# Minibinder design against a Magnetospirillum pentapeptide repeat protein

The target was a pentapeptide repeat-containing protein from Magnetospirillum.

Target sequence: MWRFAAIAALVTAMATPALAYERAVNPSCKLEAEANCNWGNLYRAKAKGLDLRDAAFLSAILDEGDFEGANFEQALMQLTYMRGGNFKNANFTRAHMHATKMQGANLEGAILDHTNLTSSNMEGANLKGASLKNAMLMNAKLSGATWIDGRICAQGSIGECK

Starting binder sequence: MKTDEELNPDEQKQIKKIQAKMMKAADEYWKAYNEILKEGKEKGLSEKEINAKLEKLDAKIHKFRAESIKKINEIASR

Predicted complex (target, then binder):
């Protein structure tokens, strides 16, 4: 009784949005290059160092996943949920990251060169040591983020770290 | 909320139909997204102009996602 109730409560508190997506949206998704993971539920995925070049993640859930060192070059990641995920040293070169949700994500040392990051939410994200050459940042939310030089972006930072 | 094993065949069919529509909508989103970027490059549009077009596209897919997930949840909770 106690064990079941405690487990159920913990699962409900931590995974309520994820349960709605788990069965329904993309059962064929396998993490690999060129994969079609649109609408995928990849909550807390263990994906360190994976080759995910050209993979598709439209509105997929990558929240709290471990993608350290993964290669997302040219990935299609519009509207993807990446909240609290570990993307340390990940390669996002030329990725399409429009309107991604990256609140609290670890992007330390990530390569974000030539990305579309317009309208993304990076509030509280760690971008220390990341590269943003030619990235588009219009309307990107940066309040409380750790910028590439290690400074903390002021509240209300949009499109630039103030 | 029912597991996959608890869904009867009719419920499974209804959910698969919604999933198929969502996969088609993802393809349509990417076609529209790519056309906006291509048009922006060809016409020299600013980031602001490109983003305004993308926000309209985003609003449509957000609504579609919310409605689709709601339908799936309604079927799985019967």
């Amino acid at each position: 009784m106690w064990r079941f109730a405690a487990i159920a409560a913990l699962v409900t508190a931590m995974a309520t949005p994820a349960l709605a997506y788990e069965r329904a949206v993309n059962p064929s998704c396998k993490l690999e290059a060129e994969a079609n993971c649109n609408w995928g539920n990849l909550y807390r995925a263990k994906a360190k160092g994976l080759d995910l070049r050209d993979a598709a993640f439209l509105s997929a859930i990558l929240d709290e996943g471990d993608f350290e060192g993964a290669n997302f070059e040219q990935a299609l990641m519009q509207l993807t949920y990446m909240r609290g995920g570990n993307f340390k040293n990940a390669n996002f070169t030329r990725a399409h990251m429009h309107a991604t949700k990256m609140q609290g994500a670890n992007l330390e040392g990530a390569i974000l060169d030539h990305t579309n990051l317009t309208s993304s939410n990076m509030e509280g994200a760690n971008l220390k040591g990341a590269s943003l050459k030619n990235a588009m940042l219009m309307n990107a939310k940066l309040s409380g983020a750790t910028w590439i030089d290690g400074r903390i972006c002021a509240q209300g930072s949009i499109g630039e770290c103030k | 909320m029912k597991t996959d094993e608890e869904l009867n065949p009719d419920e499974q069919k209804q959910i698969k139909k919604i999933q198929a529509k969502m996969m088609k909508a993802a393809d349509e989103y990417w076609k529209a997204y790519n056309e906006i970027l291509k048009e922006g490059k060809e016409k020299g549009l600013s980031e602001k102009e490109i983003n305004a077009k993308l926000e309209k596209l985003d609003a449509k897919i957000h609504k579609f996602r919310a409605e689709s997930i709601k339908k799936i949840n309604e079927i799985a909770s019967r």

All structures and outcomes here were predicted by computer, and no binding was measured.

## The helix faces near target Q78 and H98

The first step was Y29H, in the binder's first helix, where the tyrosine had rested against target L58, Q78 and L79. The design ranked about level with the parent sequence, the best design so far, and the swap was not kept. Histidine still reached L58 and Q78, suggesting that a smaller ring could do much the same job without L79.

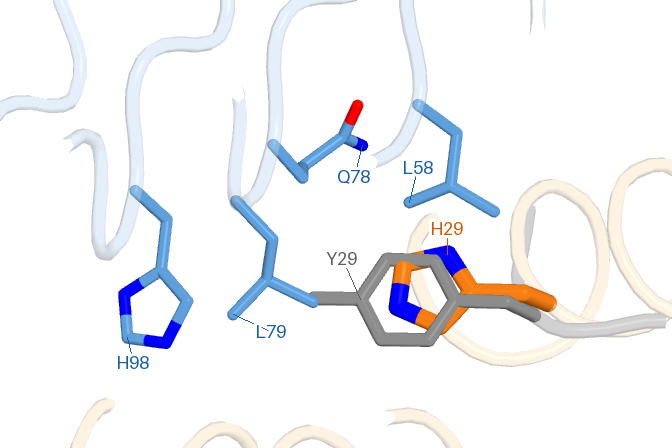
Y29H beside target L58, Q78, L79 and H98, with the old side chain in gray, the new one in orange and target residues in blue. The close-ups each come from a single predicted structure, whose polar contacts are dashed; some don't hold up in repeat predictions, and the text doesn't count them.

In the second helix, E55D shortened a glutamate that had hydrogen bonded to target S119. It came out ahead in the prediction and became the parent sequence. The aspartate bonded to target H98 instead, and binder W30 gained a hydrogen bond to target N38, although binder Y29 lost target L79 and binder Y33 lost its bond to target N116. The shorter acid may have suited this polar patch because it had less flexibility to give up.

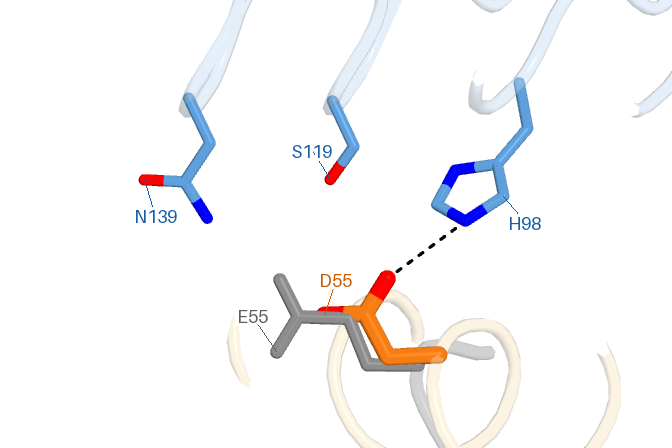
E55D with target H98, S119 and N139.

The next step paired Y33W with L54Y. Binder Y33 had lain against target Q78 and H96, hydrogen bonding to the latter, while binder L54 had touched target H98. The pair scored below the parent sequence and was dropped. Both new rings met H98, but the bond to H96 disappeared, as did the one from binder D55 to H98. Crowding around that histidine was a plausible cause, though neither swap could be blamed alone.

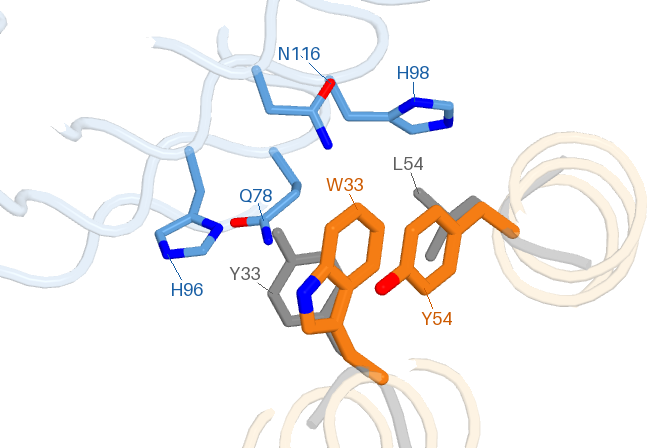
Y33W and L54Y with target Q78, H96, H98 and N116.

## Around target V25 and W39

Q19D and M22Y were made together in the first helix. Binder Q19 had hydrogen bonded to the backbone of target A24 and touched V25; binder M22 had packed against target V25 and W39, with a backbone hydrogen bond to W39. Predicted binding was far weaker, and both swaps were discarded. The model could not place the binder with confidence, leaving no contacts to interpret. A shorter, charged side chain or a rigid ring might each have fitted this partly hydrophobic surface poorly.

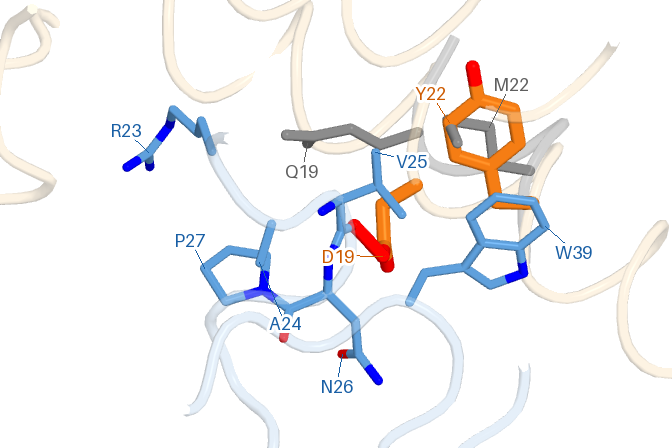
Q19D and M22Y near target A24, V25, N26 and W39.

Another step combined D4N, in the binder's N-terminal loop, with M22R. The aspartate had formed a salt bridge with target R23, and the methionine had sat against target V25 and W39. This design fell far behind in the prediction and was set aside. The binder shifted: N4 moved to target A24 and V25, while R22 kept W39, formed a salt bridge with target E22 and bonded to N26. These gains apparently did not make up for the loss of the loop's hold on R23 and the altered packing around V25.

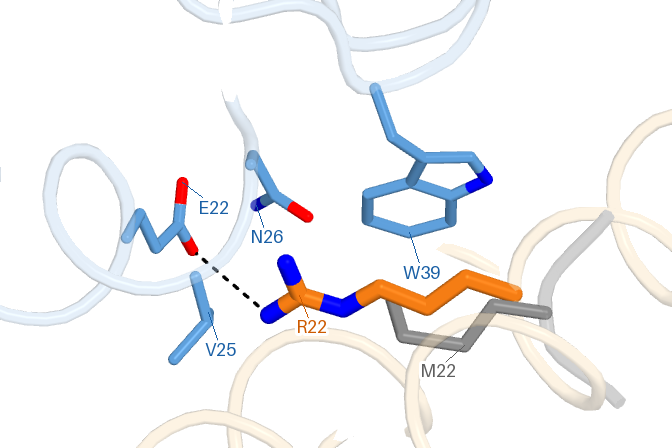
M22R with target E22, V25, N26 and W39.

## The middle of the interface

D58E lengthened an acid in the second helix that had touched target L79 and hydrogen bonded to H98. It ranked worse, so the parent sequence stood. Glutamate contacted target L79 and A99 but no longer bonded to H98. Although some contacts formed elsewhere, binder W30 lost those with target N38 and Q78. The extra methylene probably made the side chain too long for this spot.

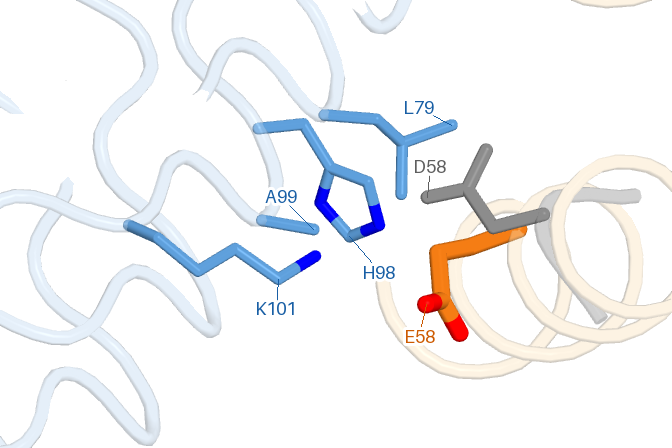
D58E with target L79, H98, A99 and K101.

In the first helix, A26I replaced an alanine that had nestled against target N38 and W39. The result scored far below the parent sequence and was not kept. No reliable binding position emerged. The methyl group had likely allowed a close approach of the helix that a bulky, branched isoleucine obstructed.

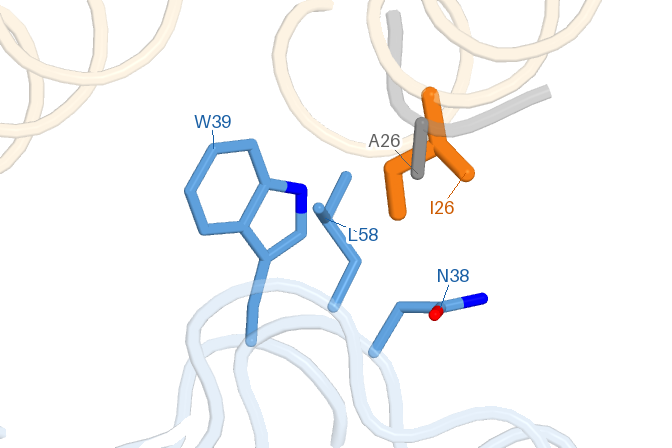
A26I with target N38, W39 and L58.

I61V removed one carbon from a second-helix residue that had packed against target W39. Predicted binding was much weaker, and isoleucine stayed. Valine still touched W39 and also met target L79, while binder W30 lost contact with target N38 and L58. The contacts did not explain so large a drop; perhaps the smaller side chain filled the space beside the tryptophan less well.

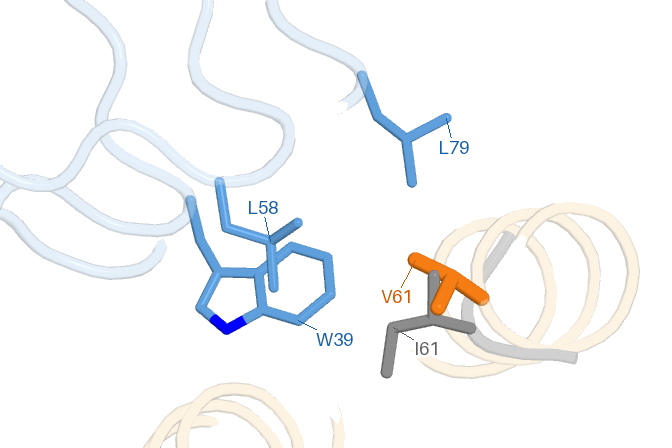
I61V with target W39, L58 and L79.

## The two ends of the site

One step made both N51H and A76R in the second helix. Binder N51 had hydrogen bonded to target H98 and T118, and binder A76 had only grazed target R23. The design ranked far worse and was abandoned. Histidine gave up both hydrogen bonds and leaned on target M138. The new arginine pressed against R23, putting two positive charges together, and binder K2 and D4 lost their bonds to that residue. Either the lost polar bonds or the repulsion could have accounted for the drop.

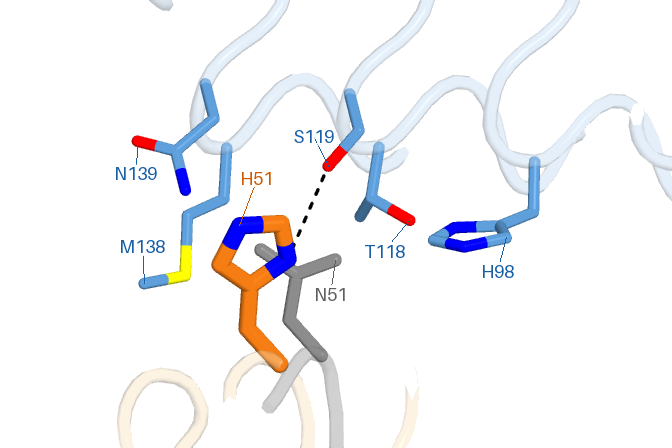
N51H with target H98, T118, S119 and M138.

K48E reversed the charge of a second-helix residue that had lain against target M138. The prediction was essentially unchanged, and lysine was retained. Glutamate touched the same methionine, suggesting that this contact relied on the side chain's aliphatic stem more than on its charged tip.

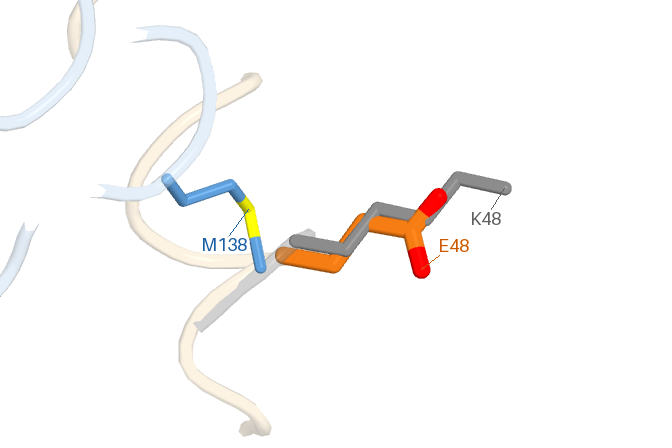
K48E with target M138.

In the N-terminal loop, L7D replaced a leucine that had just brushed target R23. It came out far behind the parent sequence and went no further. Despite its complementary charge, the aspartate found no stable partner on the target, and both the backbone hydrogen bond from binder K2 and the salt bridge from binder D4 to R23 vanished. Leucine may have held the loop in the shape those bonds required.

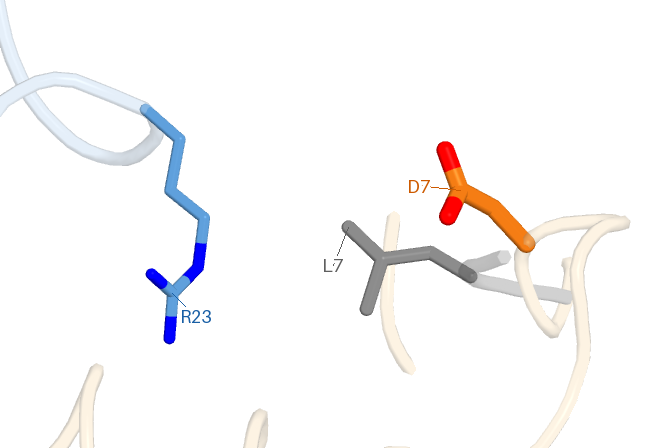
L7D with target R23.

The following step joined L7E to Y33S, changing that same leucine at the edge of target R23 and the tyrosine that had contacted target Q78 and H96. Predicted binding was far weaker, and neither swap was adopted. Glutamate made no lasting target contact, and binder K2 again lost its bond to R23. Serine hydrogen bonded to Q78 but gave up the ring's packing and the bond to H96. The result echoed L7D, although the missing ring may also have contributed.

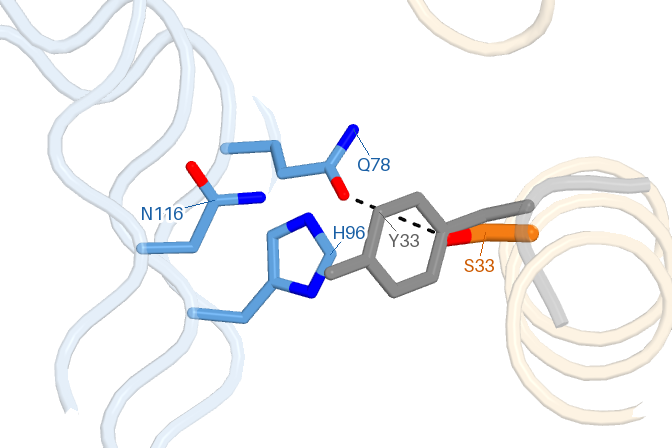
Y33S with target Q78, H96 and N116.

## From target E22 across to L79

R65E changed a second-helix arginine that had formed a salt bridge with target E22, packed against W39 and hydrogen bonded to S59. It scored below the parent sequence, which kept its arginine. Glutamate preserved contact with W39 and S59 and added packing and a hydrogen bond with target Y21. It could not pair with the acidic E22, however, and that was the likely cost.

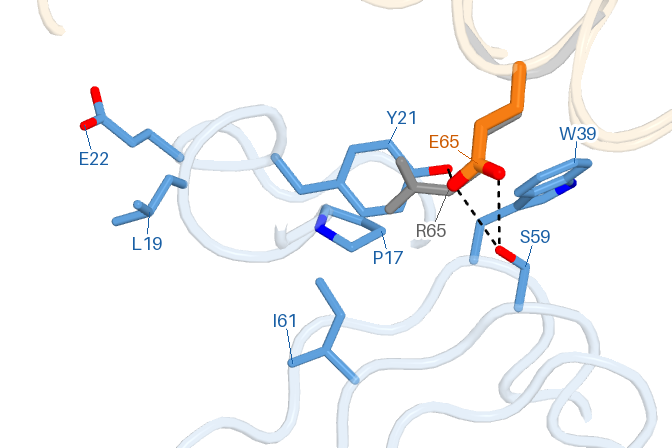
R65E with target Y21, E22, W39 and S59.

Y29M and D58H were introduced together. Binder Y29 had touched target L58 and Q78, while binder D58 had touched target L79 and bonded to H98. The combination ranked much worse and was dropped. Methionine traded Q78 for target W39, and histidine packed against L79 and H98 without the hydrogen bond. A larger residue at binder position 58 may again have been a poor fit, but the lost ring at position 29 could also have mattered.

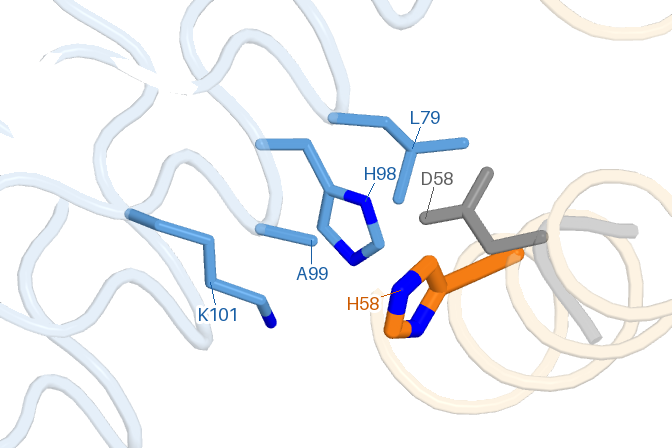
D58H with target L79, H98, A99 and K101.

R65K kept a positive charge where the arginine had contacted target E22, W39 and S59. It came out behind in the prediction and was not carried forward. Lysine touched W39 and bonded to both the backbone and side chain of S59, yet made no salt bridge, and binder I69 lost contact with E22. Charge alone seemed insufficient: arginine's longer reach and broad guanidinium group probably let it engage E22 and S59 at once.

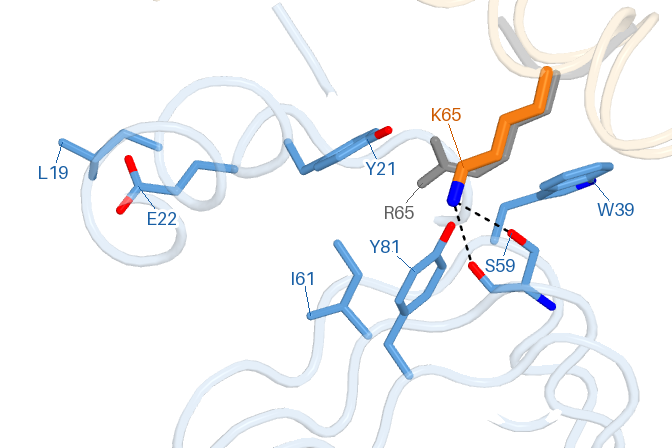
R65K with target E22, W39, S59 and Y81.

D58S put a small, neutral residue in place of the binder aspartate that had met target L79 and H98. Predicted binding was stronger, and this became the parent sequence. Serine kept both the packing and the hydrogen bond. Binder Y29 regained target L79 and binder Y33 bonded to target N116 again, while binder W30 exchanged target N38 and L58 for H96. Taken with the glutamate and histidine results, this suggested limited room, and removing a charge beside a leucine may also have helped.

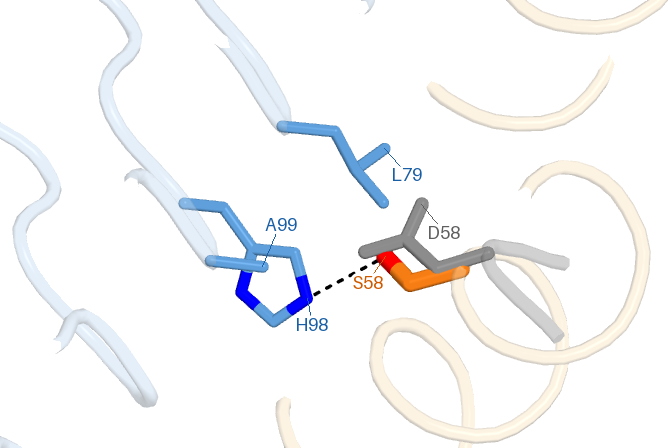
D58S with target L79, H98 and A99.

W30Y and I61L changed one residue in each helix. Binder W30 had rested on target L76 and H96, and binder I61 on target W39 and L79. The pair scored above the parent sequence, and both swaps were kept. Tyrosine hydrogen bonded to target N38 and packed against N38, L58 and L76, while leucine contacted target W39 and L58. Closer packing around L58 and the added hydrogen bond may have explained the gain, but neither swap was tested alone.

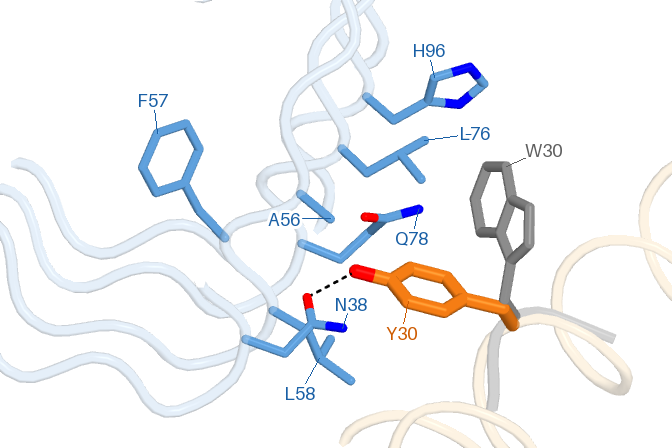
W30Y with target N38, L58, L76 and H96.

## What the target wants

The best design carried W30Y, E55D, D58S and I61L. It ranked far better than the starting binder, with a confidently predicted interface.

Final binder sequence: MKTDEELNPDEQKQIKKIQAKMMKAADEYYKAYNEILKEGKEKGLSEKEINAKLDKLSAKLHKFRAESIKKINEIASR

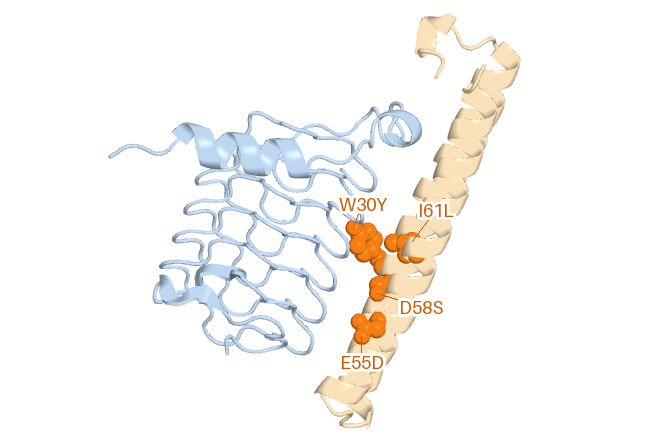
The whole final complex, with the target in pale blue, the binder in pale orange and the side chains that differ from the start as orange spheres.

The predictions favored close, largely hydrophobic packing around target W39 and L58. In the final model, binder M22, A26, L61, F64 and R65 surrounded W39. Position 26 favored a small residue, whereas position 61 did well with isoleucine, or with leucine alongside Y30, and poorly with valine. Binder Y29, Y30 and Y33 covered the surface formed by target L58, L76, Q78 and L79, with Y30 and Y33 also bonding to target N38 and H96.

Near target H98, T118 and S119, the predictions favored short polar side chains: binder N51, D55 and S58. Arginine was preferred at binder position 65, where it reached target E22, W39 and S59. The N-terminal loop held target R23 through binder K2 and D4, apparently supported by L7. Binder position 48 tolerated either charge, and position 29 tolerated histidine.

The predictions argued against bulk at binder positions 26 and 58, an acid at position 7, and lysine or glutamate at position 65. On the weaker evidence of paired swaps, they also discouraged replacing binder M22 or Y33, or placing a positive charge beside target R23.